# Mutating a minibinder against a CoA-binding domain-containing protein

The target is a CoA-binding domain-containing protein, and the sequence used here may be just one domain of it.

Target sequence: MMKNKKTLLLGATTKTDRYAFRAINALTQKGHTVIAIGQNAGEVAGVKIHTKAIPVKNIDTVTLYLNPTRQRDYYNYIIEAQPKRVIFNPGTENPELYQLLELNNIEAEVACTLVLLATNQY

The binder is an 80-residue minibinder that meets it mainly through two helices.

Starting design: MKNLSKEEREKVAEFRKKEFLKFLKKDIRLYKKSDFSPEEKKDFKKLLKEIISDHKKWYGEFADPSFKEFLLSLLKEALN

In silico complex, binder last:
Amino acid sequence: MMKNKKTLLLGATTKTDRYAFRAINALTQKGHTVIAIGQNAGEVAGVKIHTKAIPVKNIDTVTLYLNPTRQRDYYNYIIEAQPKRVIFNPGTENPELYQLLELNNIEAEVACTLVLLATNQY
Amino acid sequence: MKNLSKEEREKVAEFRKKEFLKFLKKDIRLYKKSDFSPEEKKDFKKLLKEIISDHKKWYGEFADPSFKEFLLSLLKEALN
């Protein structure tokens, strides 16, 4: 049984062909609690998509499905959540945010969330 | 990343290629060292191949078809 790693997923969508959609499903199937934030309200695998940065607590992992430009609106939110790590999925790599994470002792991990889940490395 | 100069676009593209290559090399090492079952290794290989094949979906205007083909070849050689 995989330990529950409470996950804040930024860039959520209900579009079934998107990796974020697949990630919410895979995280939920592996027993992780997911808080999802995206541009459009909806629901994926029982997880509500919030359109605003809601208060969060005890976040283990932040996983990004936002390009670097859109990440800028979330810098303070991510730092305040104090996760153990932030995962930069392909296309989300952001040197500016890497630096902020380092300054706040938060691990930056360049990886694909789906690969980590599939290999029990999440 | 909208309205980037040509020089800035080239730097972004090069940075992203380096980061993706680091990701792939890490996953290849994991594949080789893992205690995964034959079925799990097959699924892992399939997932890596899919992610590389979707290079354009990840990177859009920064996608490089030659780099994608290089990555597919690297994966094939490393896992065969």

The site on the target has a largely nonpolar middle, formed by loop residues Pro90, Gly91, Ala111 and Cys112 and a helix bearing Leu114, Val115, Ala118 and Thr119. Around it lie the rings of Tyr19, Pro95 and Tyr98 and the charges of Arg22, Glu93 and Glu109.

All structures and binding effects here are computed estimates, which only experiments could confirm. Each trial makes a mutation in the current lead, initially the starting design, and is judged against that lead.

## Trial 1: Trp58→Gly

When you put Trp58→Gly into the binder, predicted affinity falls sharply. In the lead, this helix 2 tryptophan rests against target Tyr19 and Pro90, while the variant cannot be placed with confidence. Glycine removes the whole side chain and also tends to loosen helices, so both packing and fold may suffer. Trp58 stays.

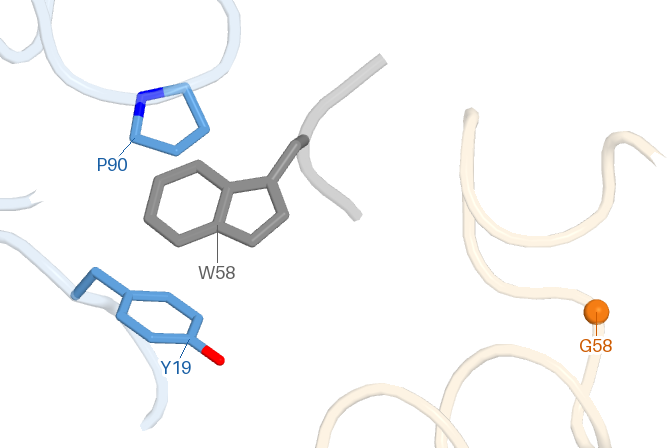
Trp58→Gly laid onto the earlier design's pose near target Tyr19 and Pro90, with the old side chain gray, the new residue orange and target residues blue. Each close-up shows one of several predicted models, with close polar atoms joined by dashes; a bond that most other predictions lack is treated as absent in the text.

## Trial 2: Arg16→Asp

The predicted effect of Arg16→Asp on target engagement is a large reduction. From helix 1, the arginine forms a salt bridge with target Glu93 and a hydrogen bond to the backbone of target Gly91. The variant has no reliable pose, but aspartate presumably gives up both interactions and brings a negative charge toward the glutamate. The lead is unchanged.

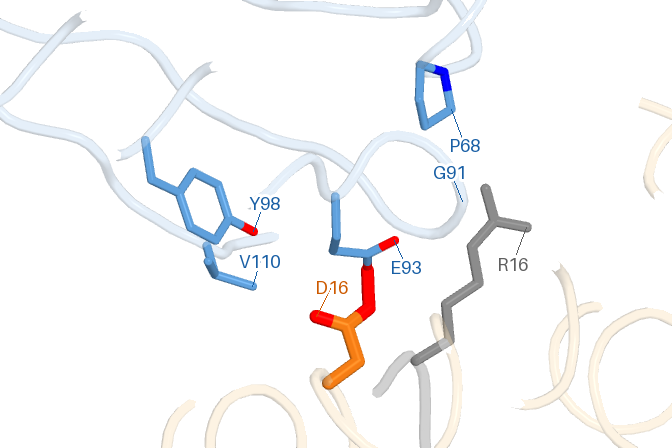
Arg16→Asp, with target Pro68, Gly91, Glu93, Tyr98 and Val110.

## Trial 3: Leu47→Tyr

Here's what Leu47→Tyr does to this binder: it lowers predicted affinity. The leucine, on helix 2, sits against target Leu114 and Val115, a natural match of aliphatic side chains. How the variant would dock is uncertain, though a long, rigid ring with a polar tip may fit that patch poorly. The mutation is dropped.

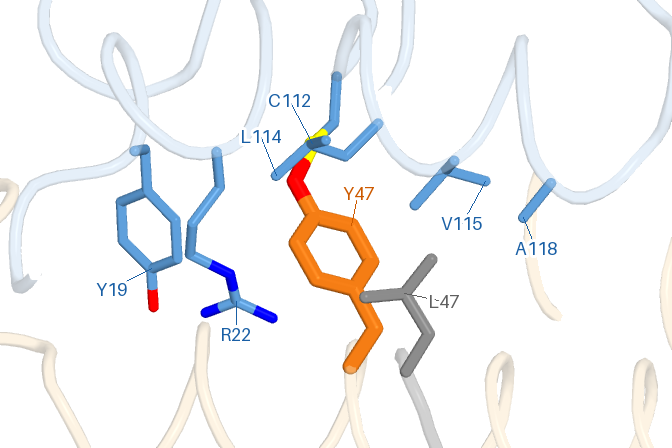
Leu47→Tyr, with target residues including Cys112, Leu114, Val115 and Ala118.

## Trial 4: Leu47→Asp

With Leu47→Asp, the modelled complex seems much more loosely bound. Again there is no trustworthy pose to inspect. Burying a carboxylate against target Leu114 and Val115 would be costly, and together with the tyrosine result this suggests a preference for a nonpolar side chain of moderate size. Leu47 stays.

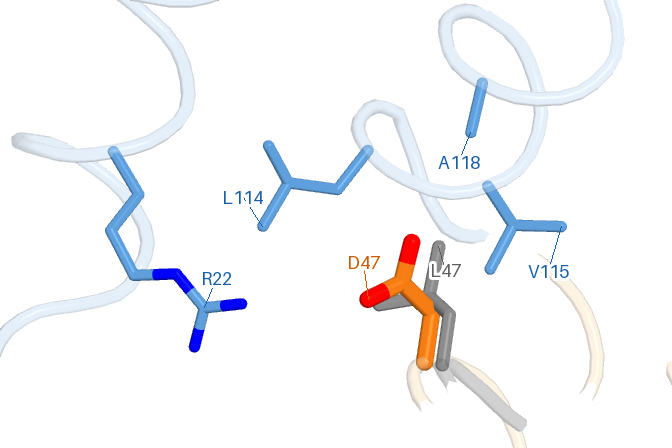
Leu47→Asp beside target Arg22, Leu114, Val115 and Ala118.

## Trial 5: Phe23→Trp

When you put Phe23→Trp into helix 1, predicted affinity roughly holds. The phenylalanine contacts target Ala111, Cys112 and Val115. Tryptophan keeps the alanine and cysteine, while binder Asp27 takes up the valine. Some packing by binder Glu19, Leu30 and Tyr59 is lost. The larger ring appears to be accommodated without net benefit, and it is not kept.

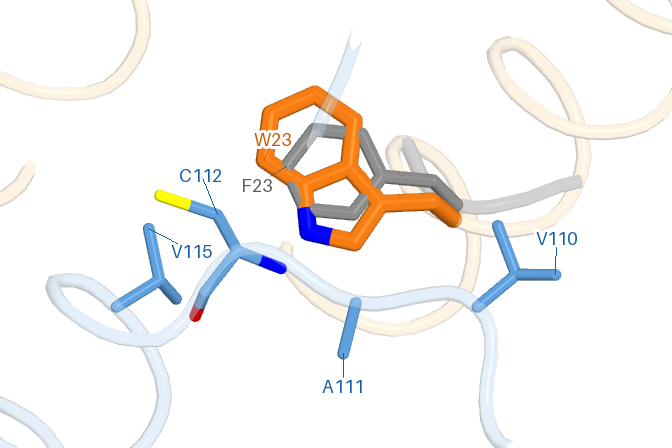
Phe23→Trp, with target Val110, Ala111, Cys112 and Val115.

## Trial 6: Ile51→Ala

Ile51→Ala reduces predicted target engagement relative to the current lead. The isoleucine reaches from helix 2 to target Cys112. The variant's placement is unresolved, but alanine is probably too short to fill that space in the nonpolar middle of the site. The lead keeps Ile51.

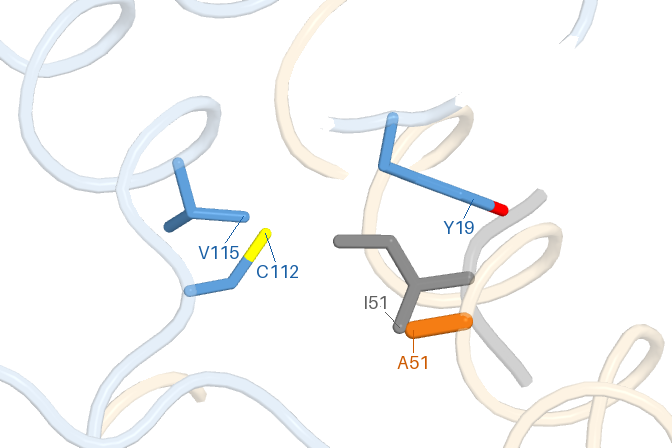
Ile51→Ala near target Tyr19, Cys112 and Val115.

## Trial 7: Glu19→Leu

What Glu19→Leu does is leave predicted affinity about unchanged. On helix 1, leucine lies against target Glu93 and Val110 just as the glutamate does. Nearby, binder Arg16 and Trp58 gain packing against target Gly91, and binder Tyr59 trades target Pro90 for Glu93. Removing an acid beside another acid might be expected to help, but the charge seems to matter little here. The mutation is set aside.

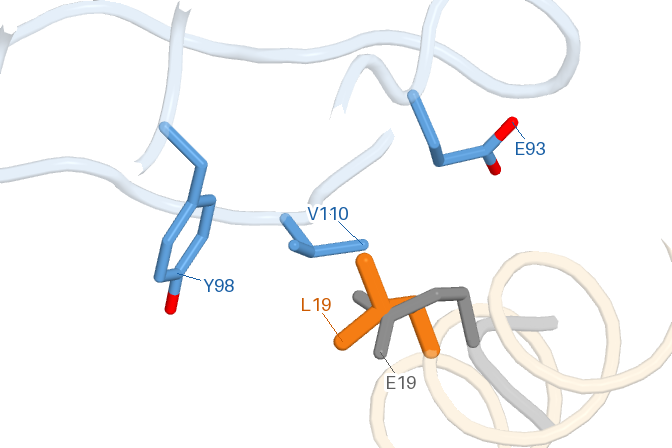
Glu19→Leu, with target Glu93, Tyr98 and Val110.

## Trial 8: Trp58→Arg

With Trp58→Arg, the complex is predicted to be more loosely bound. No dependable pose emerges. Arginine is long and has a flat end, but its charged group is probably a poor substitute for a broad indole against target Tyr19 and Pro90. The tryptophan remains.

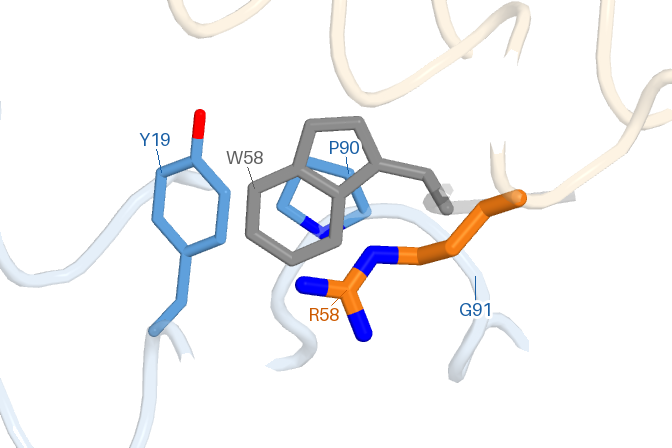
Trp58→Arg laid onto the earlier design's pose, with target Tyr19, Pro90 and Gly91.

## Trial 9: Glu19→Phe

When you put Glu19→Phe into the binder, computed affinity stays about level. The ring keeps target Val110 and exchanges target Glu93 for Tyr98. Among other shifts, binder Phe15 leaves that same tyrosine and picks up target Asn94, so the new ring may simply take over surface that was already covered. Glu19 stays.

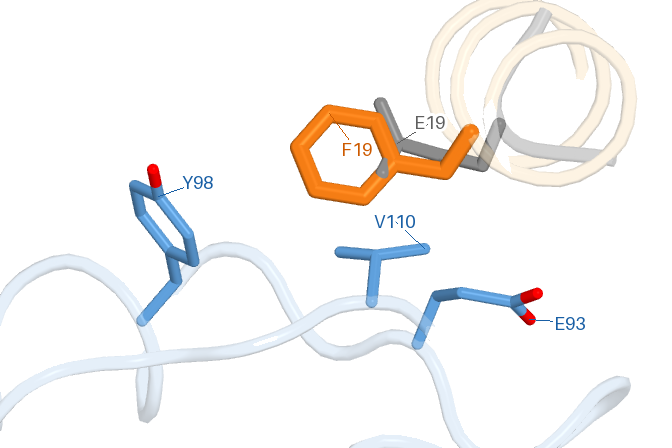
Glu19→Phe beside target Glu93, Tyr98 and Val110.

## Trial 10: Phe36→Ile

After Phe36→Ile, predicted target engagement is comparable to the current lead's. The phenylalanine sits in the loop between the binding helices and leans on target Thr119, whereas isoleucine only grazes target Ala118 and Asn120. That this costs so little suggests the ring is dispensable at this edge of the site. With nothing gained, the lead stands.

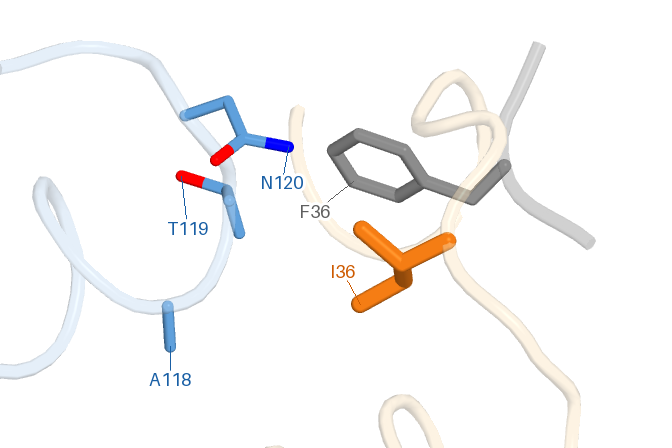
Phe36→Ile, with target Ala118, Thr119 and Asn120.

## Trial 11: Asp27→Ser

Here's what Asp27→Ser does to this binder: it raises predicted affinity greatly. The aspartate on helix 1 hardly reaches target Val115, while serine settles against it. A small neutral residue is probably much easier to bury beside a valine than a carboxylate, which holds tightly to water.

The surroundings adjust too. Binder Phe23 shifts from target Val115 to Pro90, binder Phe36 gains target Ala118, and binder Glu50 gains a backbone hydrogen bond with target Tyr19, while binder Asp54 and Tyr59 lose some packing. This variant becomes the current lead.

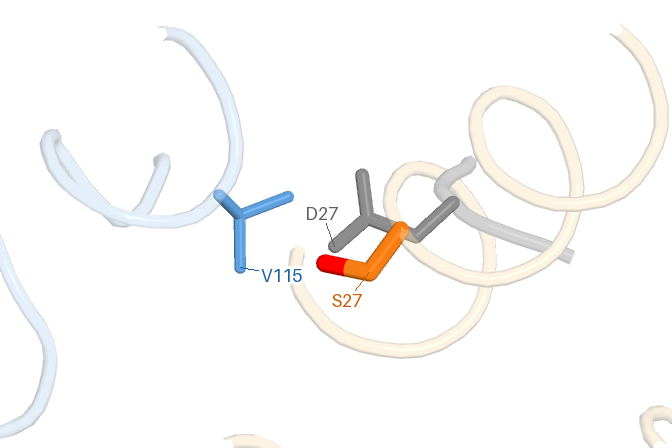
Asp27→Ser beside target Val115.

## Trial 12: Phe23→Gln

With Phe23→Gln, the modelled complex seems far more loosely bound. In the new lead the phenylalanine lies against target Pro90 and Cys112, but glutamine contacts only target Ala111. Its polar amide likely suits this nonpolar stretch badly. The mutation is not carried forward.

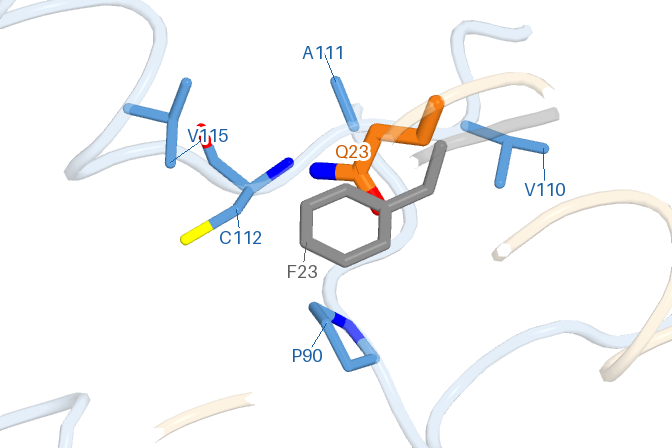
Phe23→Gln, with target Pro90, Val110, Ala111, Cys112 and Val115.

## Trial 13: Lys2→Thr

When you put Lys2→Thr into the binder, predicted affinity essentially holds. The position is in the N-terminal loop, and neither side chain makes a persistent contact with the target, which fits the lack of effect. Lys2 stays.

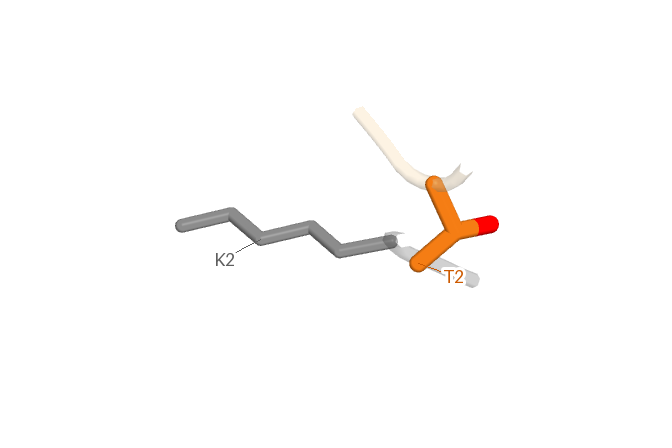
Lys2→Thr, with no target residue near enough to be drawn.

## Trial 14: Phe15→Trp

The computed effect of Phe15→Trp is reduced target engagement. The phenylalanine on helix 1 covers target Pro95 and Tyr98, and tryptophan keeps both while adding target Glu93. Binder Met1, Val12 and Arg16 also gain contacts. However, binder Glu19 loses its packing against target Glu93 and its hydrogen bond to target Tyr98, and the backbone hydrogen bond between binder Glu50 and target Tyr19 goes. The bulkier ring may nudge the binder out of its better fit. The lead is unchanged.

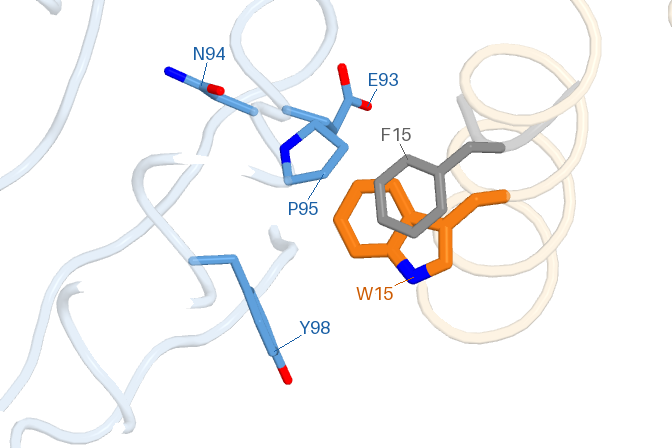
Phe15→Trp, with target Glu93, Asn94, Pro95 and Tyr98.

## Trial 15: Phe15→Tyr

What Phe15→Tyr does is lower predicted affinity steeply. The ring still meets target Pro95 and Tyr98. Binder Glu19 again loses its hydrogen bond to target Tyr98, while binder Asp54 regains packing against target Tyr19. These small changes do not explain so large a drop, though the added hydroxyl may be costly to bury. Phe15 stays.

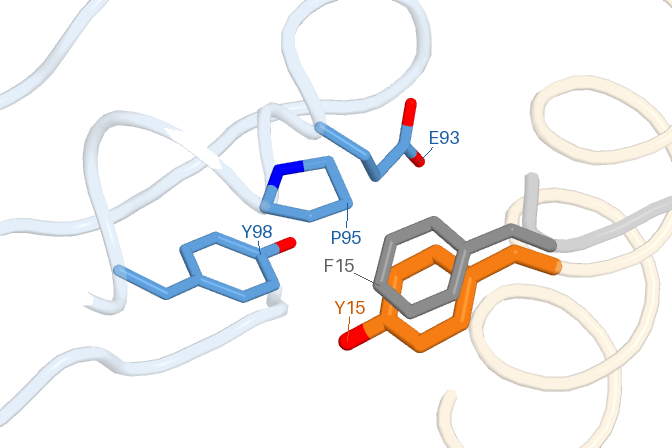
Phe15→Tyr beside target Glu93, Pro95 and Tyr98.

## Trial 16: Glu50→Trp

With Glu50→Trp, the computed complex seems more loosely bound. The glutamate on helix 2 forms a salt bridge with target Arg22 and a backbone hydrogen bond with target Tyr19. Tryptophan retains the backbone bond, adds a hydrogen bond to the tyrosine and lies against both residues, but it cannot pair with the arginine's charge. The salt bridge appears to be worth more than the added surface, and Glu50 is retained.

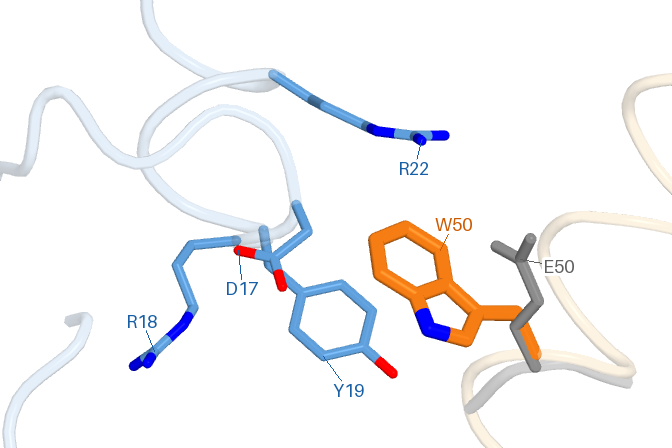
Glu50→Trp, with target Asp17, Arg18, Tyr19 and Arg22.

## Trial 17: Phe15→Asp

When you put Phe15→Asp into the binder, predicted affinity falls a long way. Aspartate gives up target Pro95 and Tyr98 and finds no lasting contact in their place, and binder Glu19 loses its hold on target Glu93 and Tyr98. A short, charged side chain presumably cannot cover these rings as phenylalanine does. The mutation is discarded.

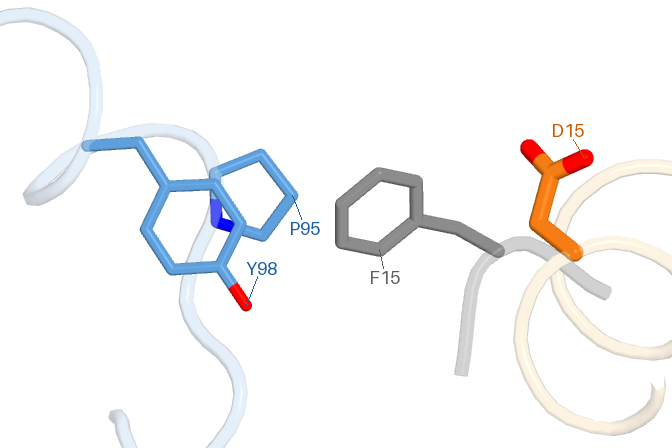
Phe15→Asp near target Pro95 and Tyr98.

## Trial 18: Phe23→Met

Phe23→Met improves predicted target engagement relative to the current lead. Methionine preserves the contacts with target Pro90 and Cys112 and adds target Ala111. It is nonpolar, unlike glutamine, and more flexible than phenylalanine or tryptophan, so it may follow this surface more closely. The variant, which also carries Ser27, becomes the current lead.

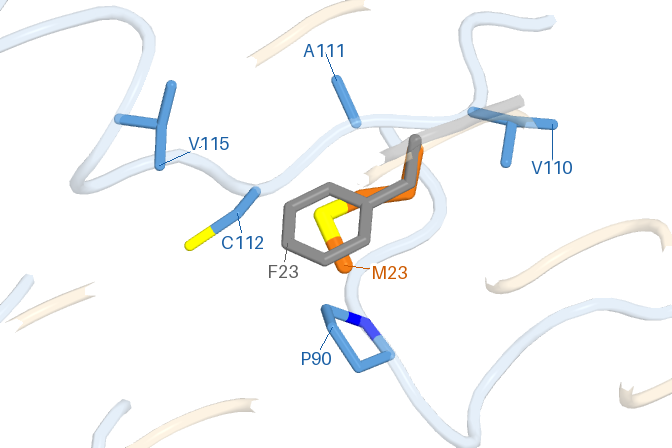
Phe23→Met, with target Pro90, Val110, Ala111, Cys112 and Val115.

## Trial 19: Trp58→Lys

Here's what Trp58→Lys does to this binder: it lowers predicted affinity. Where tryptophan spans target Tyr19 and Pro90, lysine makes no stable contact. Neighbouring binder Tyr59 also loses its hydrogen bond and packing with target Glu93, and a new backbone hydrogen bond between binder Ile51 and target Tyr19 apparently does not compensate. As with glycine and arginine, the missing indole is the likely cause. Trp58 stays.

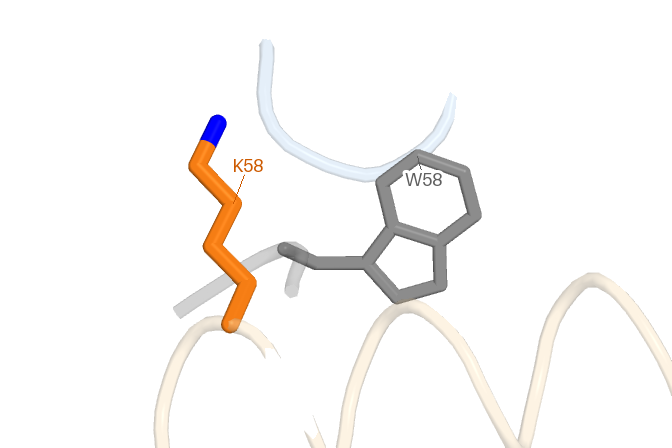
Trp58→Lys with the old binder laid onto the new pose, and no target residue near enough to be drawn.

## The final design: Asp27→Ser and Phe23→Met

The best design overall carries Asp27→Ser and Phe23→Met, a turn apart on helix 1. It is predicted to bind far better than the starting design, and its interface is modelled with confidence.

Final design: MKNLSKEEREKVAEFRKKEFLKMLKKSIRLYKKSDFSPEEKKDFKKLLKEIISDHKKWYGEFADPSFKEFLLSLLKEALN

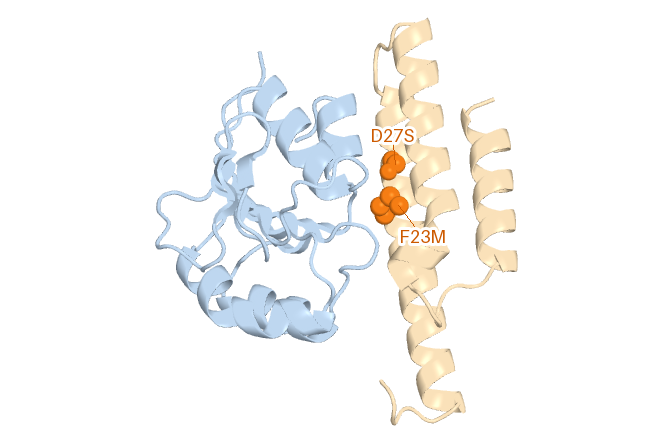
The whole final complex, with the target pale blue, the binder pale orange and the side chains from Asp27→Ser and Phe23→Met as orange spheres.

## What this target wants from a binder

The predictions favor uncharged, well-fitted side chains across the middle of the site. On binder helix 1, that means a small neutral residue at position 27 against target Val115, and a flexible nonpolar one at 23 over target Pro90, Ala111 and Cys112. On helix 2, they favor aliphatic Leu47 against target Leu114 and Val115, and the bulk of Ile51 against target Cys112.

The target's rings appear to want particular aromatic partners. Binder Phe15, on target Pro95 and Tyr98, is preferred even to tyrosine or tryptophan, and binder Trp58, on target Tyr19 and Pro90, is preferred to every replacement tried.

Charges are favored where they have a partner, as binder Glu50 does in target Arg22. Binder Arg16 pairs with target Glu93 in the starting design and is much preferred to aspartate there, although it is not among the final design's contacts. Binder positions 2, 19 and 36 tolerate the substitutions tried, without predicted gain.

The predictions argue against an aspartate at binder position 15, 16, 27 or 47, a polar amide at 23, a tyrosine at 47, a much smaller residue at 51 or 58, and a positive charge at 58. They also argue against adding bulk merely to touch more of the target, since tryptophan at 15 or 50 does so and still lowers predicted affinity.